Student: The target is an ATP-dependent zinc protease from Endozoicomonadaceae, possibly just one domain of it.

Target sequence: MLCYIGLLLSAATSVATPDPSSSPQTCGGKTIVGPTVYVQIEEANQLYLARTDTGSTNVSLHAWDLQIDNPAKEMRDNLGKIVRFKTANEKGQQVTGRARIVDTVKIRSSNGSERRYVVELTIPYAGGRKVVEANLSEREKMTYPLLLGRNWLAGNYLVDVELPEFKP

Starting minibinder: QRRRLRRYPGESQLGGDGEPVIVEAEEPFPDDPSDVRSYDLLVRRSEDAPARRLPNALVQRFEEDGRVRYLIATNGVAYTVNAP

Computed backbone of the complex, before any changes:
């Protein structure tokens, strides 16, 4: 399917310019996004400038100070519980989020490995509303505290790497 | 005063140097940074330019360099505007 054929008709007239403030472009029913995109995380009630990340399966969110009421000793015994966490967007704005724990994941680093909680986050964009699994991870030097992996992109979005980036 | 829309000068967040814009709203923006709400706004390139609709735009208050600003984002566009 050729998603840009309509541009030939517009170029013939040179009268109509798409209104960039109204909606993003689509292709085959999927919304086109760039290397970065502004989205809301409902569980944090905050806007993030996110990087799209086709190399990752899951969404990743910068978070710290995780608190669980009546926590179990083993992480797997906390599945289904609500975790409260601190998080921050790319502007350093800190908020407290609340989300349900649905899994744990092993994260490798040069210094070994550790387990992180996976939570459900609701991240709407452009008329789509997706609930996705997100790894909560504390990172010190992150330009983009929110990374949108394939579980957010699949089915709804196509990444066009030539689109301009939003500045943080 | 309800005779005119509230006007918020700012800039586009898309690309390099942000192009100046004026965002117009009927209702005041949130006082609490954790109070992100959806607004139907207008945006124009200058005072004399035609306004365009900016439907279902999310607005979040933040502070930068001691000043109150608002991040406004919807559907592939985003603006940062100054409090009046």
């Amino acid at each position: 399917m050729l998603c840009y054929i309509g541009l030939l008709l517009s170029a013939a007239t040179s009268v109509a310019t798409p209104d960039p403030s109204s909606s993003p472009q689509t292709c085959g029913g999927k919304t086109i996004v760039g290397p970065t995109v502004y989205v809301q995380i409902e569980e944090a009630n905050q806007l993030y400038l996110a990087r799209t990340d086709t190399g990752s399966t899951n969404v990743s969110l910068h978070a710290w100070d995780l608190q669980i009421d009546n926590p179990a000793k083993e992480m797997r015994d906390n599945l289904g519980k609500i975790v409260r966490f601190k998080t921050a967007n790319e502007k350093g704005q800190q908020v407290t989020g609340r989300a349900r724990i649905v899994d744990t994941v092993k994260i490798r680093s040069s210094n070994g490995s550790e387990r992180r909680y996976v939570v459900e986050l609701t991240i709407p964009y452009a008329g789509g509303r997706k609930v996705v699994e997100a790894n909560l991870s504390e990172r010190e030097k992150m330009t983009y505290p929110l990374l949108l992996g394939r579980n957010w992109l699949a089915g709804n979005y196509l990444v066009d790497v030539e689109l301009p980036e939003f500045k943080p | 005063q309800r005779r005119r829309l509230r006007r918020y000068p700012g800039e586009s967040q898309l690309g390099g140097d942000g192009e100046p814009v004026i965002v117009e709203a009927e209702e005041p923006f949130p006082d609490d940074p954790s109070d992100v709400r959806s607004y139907d706004l207008l945006v124009r390139r200058s005072e004399d330019a035609p306004a365009r609709r900016l439907p279902n735009a999310l607005v979040q208050r933040f502070e930068e360099d001691g000043r109150v600003r608002y991040l406004i984002a919807t559907n592939g566009v985003a603006y940062t505007v100054n409090a009046p």

Where does the binder sit?

Tutor: It covers target strand residues including Y38, Q46 and L47, and reaches loops around P20, K91 and F166. All structures and binding outcomes here are computer predictions, not measurements.

Student: Each variant is compared with the parent, the best design so far, and substitutions are always in the binder. What does Y79T do? Y79 is a strand residue with no stable target contact.

Tutor: It gives a predicted loss. T79 makes no stable contact either, while elsewhere contacts shift, including a lost backbone hydrogen bond from binder G15 to target E165. The tyrosine may support the binder's own structure.

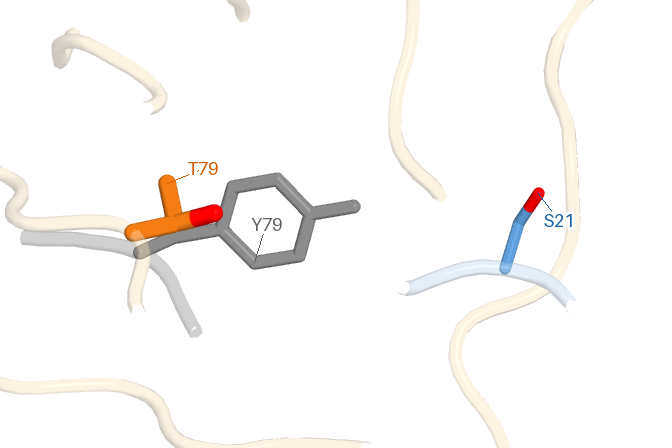
Y79T near target S21, with the old side chain gray, the new one orange and target residues blue. Each close-up shows one of several predicted models, with close polar atoms joined by dashes; some don't hold up in repeat predictions, and the text doesn't count them.

Student: And L14R/Y79W? Loop residue L14 rests against target P164 and F166.

Tutor: The predicted loss is large. R14 keeps those partners and W79 reaches target P20, so the contacts don't explain it, and either substitution could be responsible.

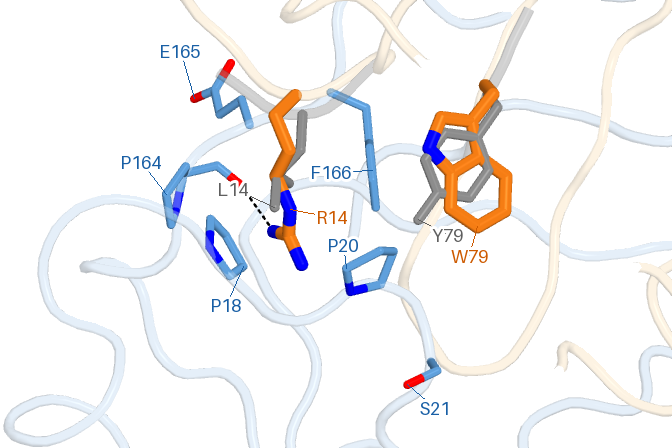
L14R/Y79W with target P18, P20, P164 and F166.

Student: F62Q/L71F changes neighboring strands, where F62 touches target K91, and L71 meets target Y38 and L47.

Tutor: That brings a large predicted loss, and the binder can no longer be placed reliably. Crowding at 71 or reduced nonpolar contact at 62 might be the cause.

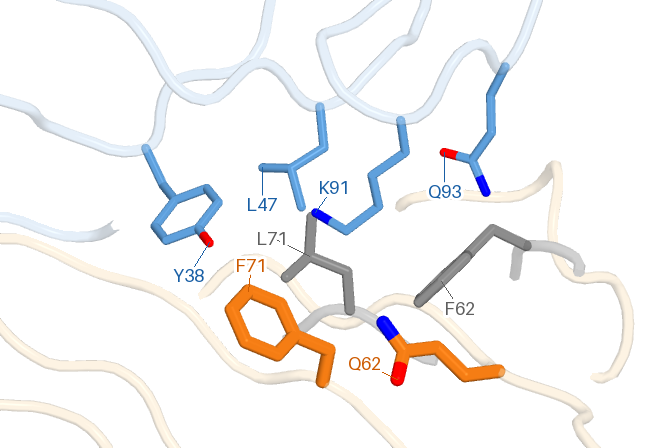
F62Q/L71F with target Y38, L47, K91 and Q93.

Student: What about R52K? This strand arginine forms a salt bridge with target D19.

Tutor: Predicted binding is essentially unchanged. K52 only grazes D19, suggesting that the salt bridge contributes little.

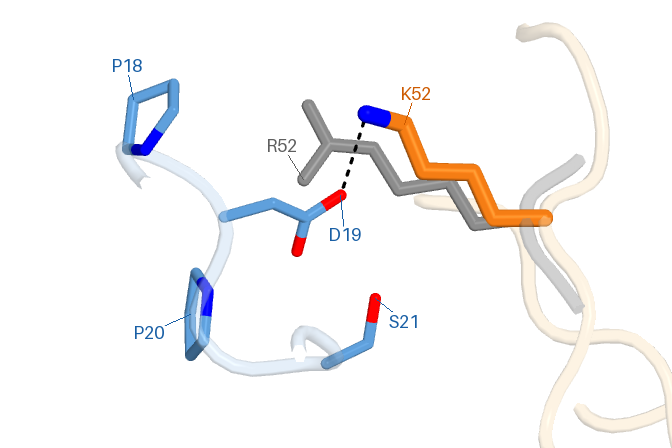
R52K beside target D19 and P20.

Student: F62L alters the residue against target K91 on its own.

Tutor: It yields a predicted gain and enters the parent. L62 contacts both K91 and Q93, and the backbone of binder E63 now hydrogen-bonds to Q93. The smaller nonpolar side chain may let this strand settle closer.

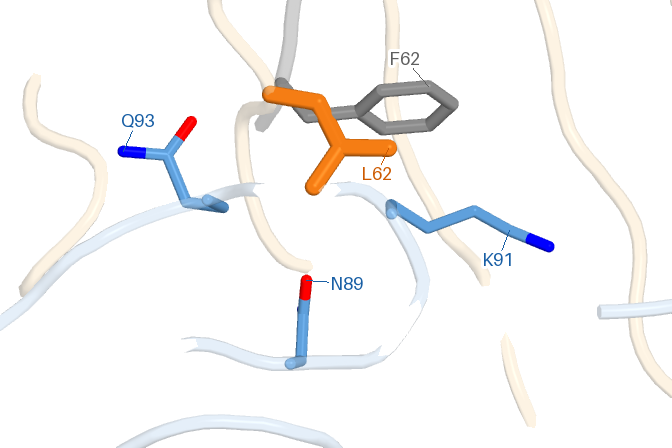
F62L with target N89, K91 and Q93.

Student: How does R52Q/L58N fare? In this parent R52 lies against target P20, and strand residue L58 against target Q40 and L47.

Tutor: The pair is a predicted gain, so both are carried forward. Q52 stays on P20, while N58 keeps L47 but leaves Q40. Binder V36 and Q60 now nestle against L47, and Q60 adds a hydrogen bond to target N89. Better seating of these neighbors may explain it, though neither substitution can take sole credit.

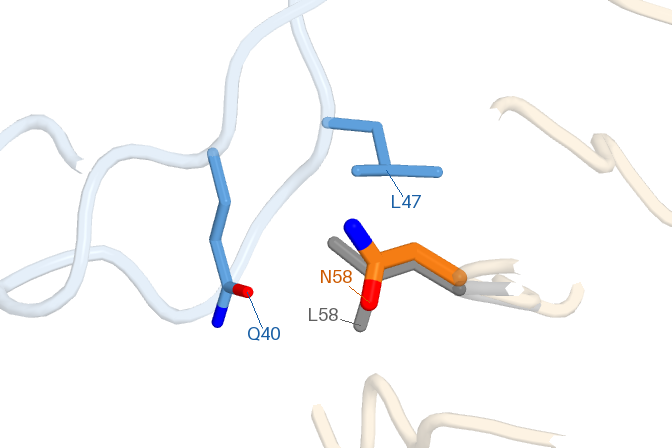
L58N with target Q40 and L47.

Student: Then D35Q/Q52R? Loop residue D35 skims target N45, and Q52 touches target P20.

Tutor: A predicted loss follows. Q35 still skims N45, and R52 only brushes D19 and P20. Binder Q60 loses its bond to N89 and binder P33 leaves target Q93, which may matter more than either local contact.

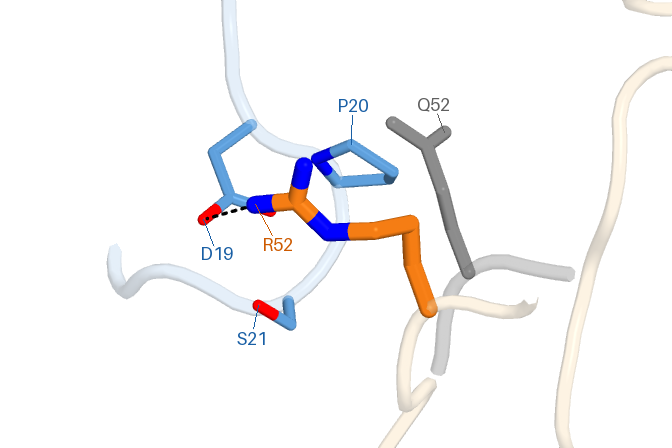
Q52R with target D19, P20 and S21.

Student: What of L14K? The leucine now sits among target P18, P164 and F166.

Tutor: The prediction is a large loss. K14 retains only F166, and the salt bridge from binder E11 to target K167 disappears. Prolines and an aromatic ring probably suit leucine better than a charged side chain, which also fits the variant containing L14R.

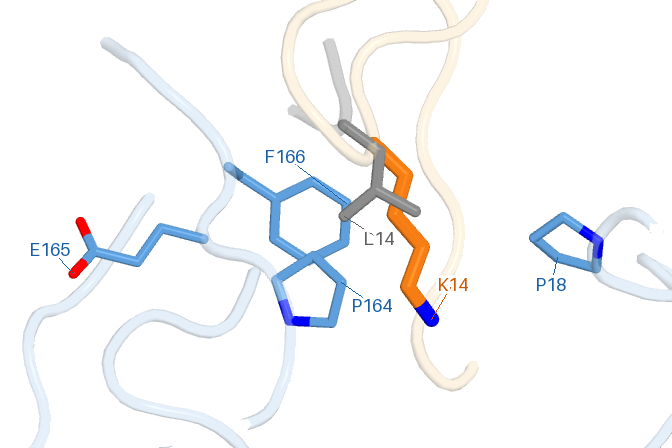
L14K with target P18, P164 and F166.

Student: In P33L/L71I, loop residue P33 starts against target Q93, and L71 against target Y38, L47 and K91.

Tutor: Together they cause a predicted loss. L33 keeps Q93, but I71 reaches only Y38, and the Q60 bond to N89 goes. Isoleucine branches nearer the backbone and may fill this space poorly, although P33L could contribute.

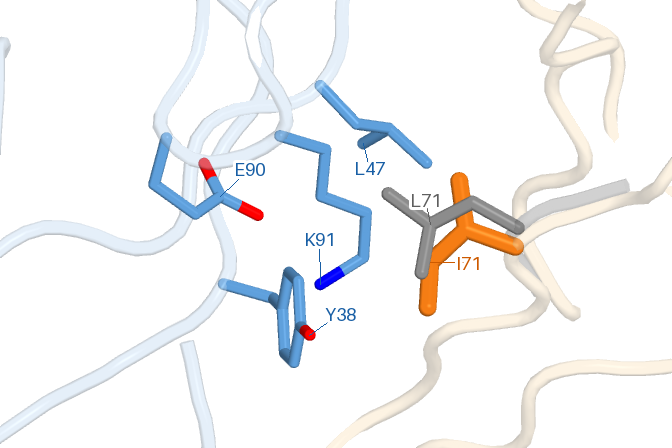
L71I with target Y38, L47 and K91.

Student: What happens with N75V, in the loop that touches target P24?

Tutor: We get a predicted gain, and V75 joins the parent. It keeps P24 and adds side-chain contact with target Y125 and A126. That largely nonpolar patch plausibly prefers valine to an amide that must shed water.

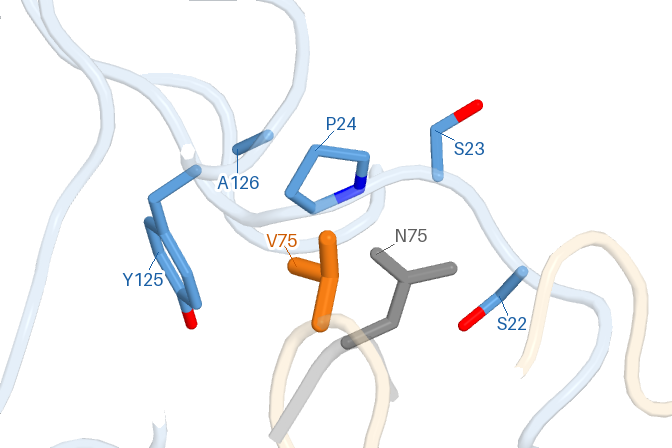
N75V with target P24, Y125 and A126.

Student: And V36W? This loop valine lies against target N45, Q46 and L47.

Tutor: It produces a large predicted loss, with no dependable binding arrangement. Tryptophan is probably too bulky for the space.

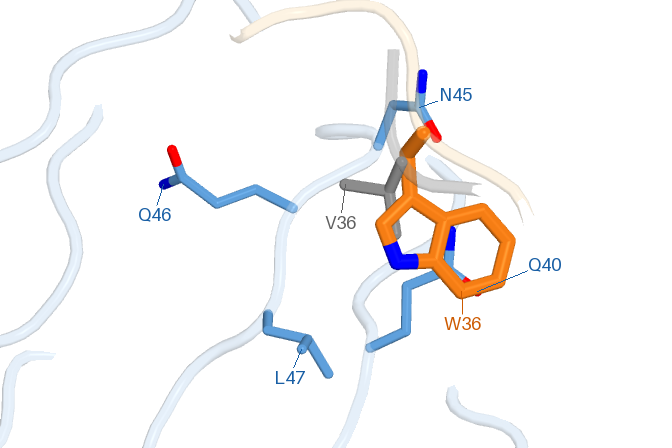
V36W with target Q40, N45, Q46 and L47.

Student: Q52E puts a charge on the residue touching target P20.

Tutor: The prediction holds level, so Q52 stays. E52 lies near the negative target D19, but water may screen the repulsion.

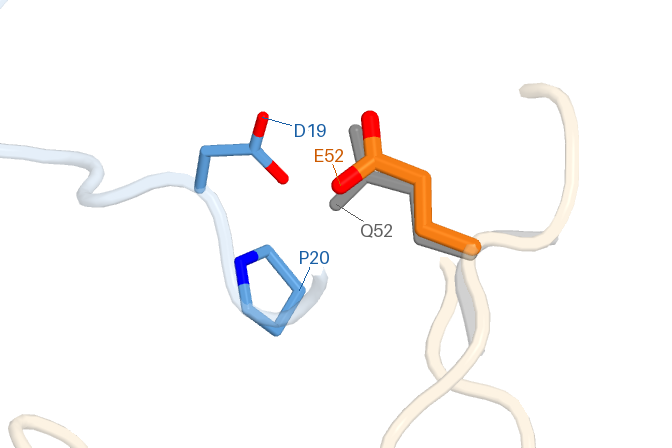
Q52E beside target D19 and P20.

Student: How about L71Q, at the position spanning target Y38, L47 and K91?

Tutor: There the predicted loss is large. Q71 hydrogen-bonds to Y38 and K91 and still touches L47, while the E11 salt bridge to K167 is lost. The new bonds apparently fail to repay burying a polar group. Along with the variants containing F71 and I71, this suggests that both leucine's shape and its hydrophobicity matter.

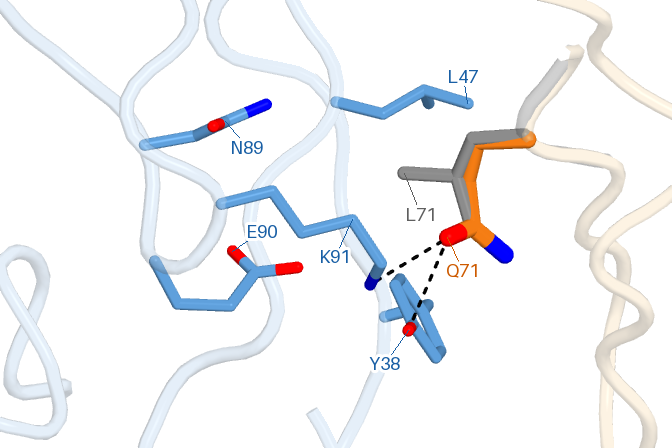
L71Q with target Y38, L47 and K91.

Student: Consider R53H/P55Y. Strand residue R53 makes a backbone hydrogen bond with target S21, and loop residue P55 lightly touches target P20 and S21.

Tutor: They lead to a large predicted loss. H53 lacks that bond and just grazes P20, while Y55 has no lasting contact. Either substitution might shift the backbone out of position.

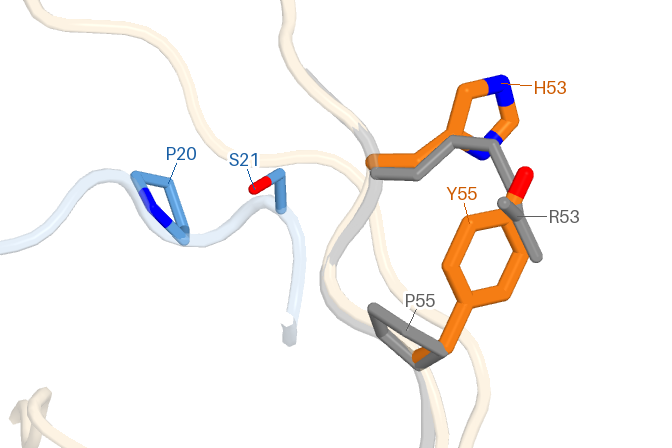
R53H/P55Y with target P20 and S21.

Student: What about E63S/T80S, both in strands? The E63 backbone bonds to target Q93, and T80 brushes target K91.

Tutor: Predicted binding suffers a large loss. S63 preserves the bond, but S80 drifts from K91, and binder P33 and L62 both leave Q93. The serines may support these strands less well, though their separate effects are unknown.

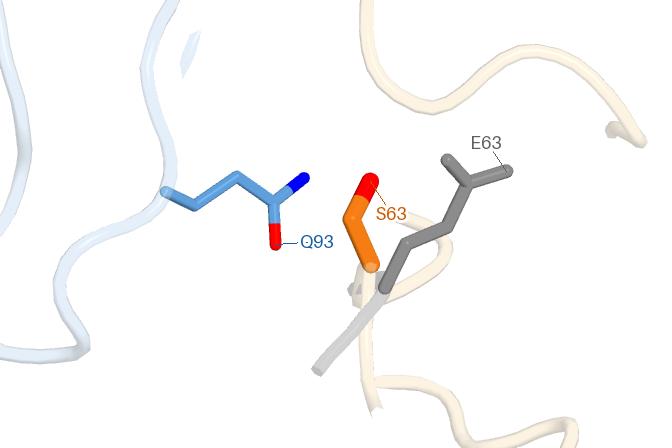
E63S beside target Q93.

Student: L62F restores the original residue where leucine contacts target K91 and Q93.

Tutor: The reversal is a predicted loss. F62 touches only K91, and the E63 backbone bond to Q93 vanishes. This mirrors F62L and supports the idea that leucine lets the strand approach Q93.

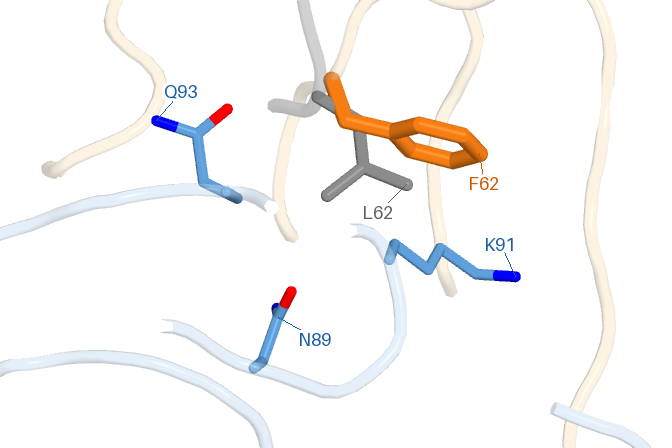
L62F with target N89, K91 and Q93.

Student: And G16A/Q52D? Loop residue G16 is at the edge of target K167, and Q52 is against target P20.

Tutor: No real change is predicted, and the parent stands. A16 and D52 only skim those same partners, suggesting that both positions are peripheral.

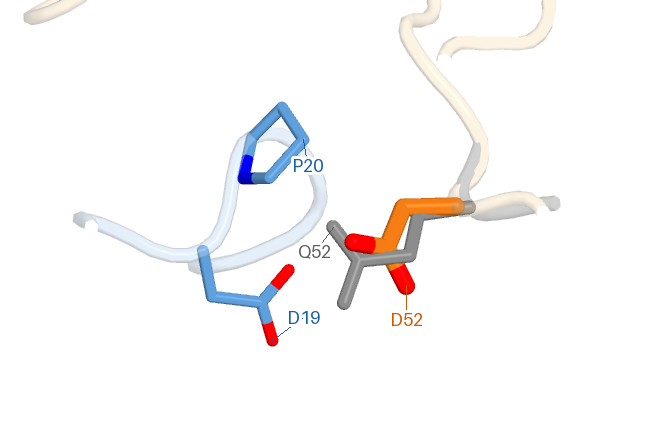
Q52D beside target D19 and P20.

Student: What does Q60M do? This strand glutamine lies against target Q46 and L47 and hydrogen-bonds to Q46, N89 and the L47 backbone.

Tutor: It causes a large predicted loss. M60 still touches Q46 and L47 but makes none of those bonds, and binder contacts with K167 and Q93 also fall away. Methionine is similar in size, so the amide is probably what counts.

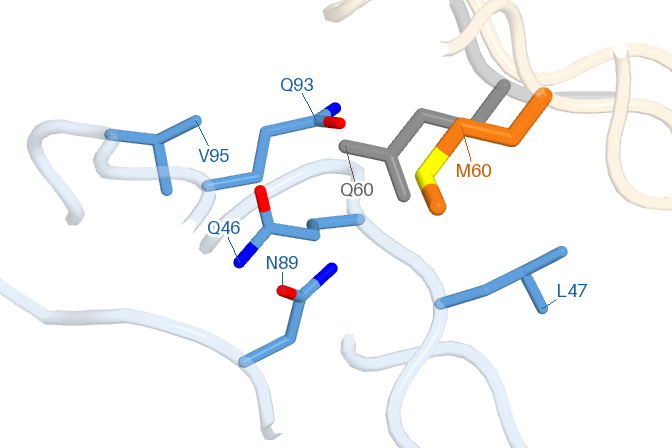
Q60M with target Q46, L47 and N89.

Student: Which design is best overall?

Tutor: The one carrying R52Q/L58N/F62L/N75V, a large predicted gain over the start with a confidently modelled interface.

Final sequence: QRRRLRRYPGESQLGGDGEPVIVEAEEPFPDDPSDVRSYDLLVRRSEDAPAQRLPNANVQRLEEDGRVRYLIATVGVAYTVNAP

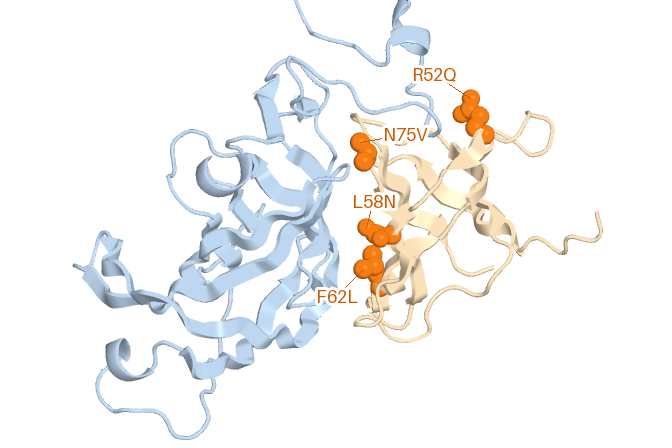
The final complex, with the target pale blue, the binder pale orange and side chains that differ from the start as orange spheres.

Student: So what does this target want from a binder?

Tutor: The predictions favor nonpolar side chains of modest size at several sites: L71 against target Y38 and L47, V36 against N45 through L47, L14 among P18, P164 and F166, L62 beside K91 and Q93, and V75 against P24, Y125 and A126. They also favor an amide at binder position 60, bonding to target Q46, N89 and the L47 backbone.

Binder position 52 tolerates either charge, and N58 is supported only in combination with Q52. The predictions argue against charge at 14, bulk at 36, phenylalanine at 62, a polar residue at 71 and removing the amide at 60. They also favor keeping Y79, even without a stable target contact, and suggest caution around the backbone bonds made by R53 and E63.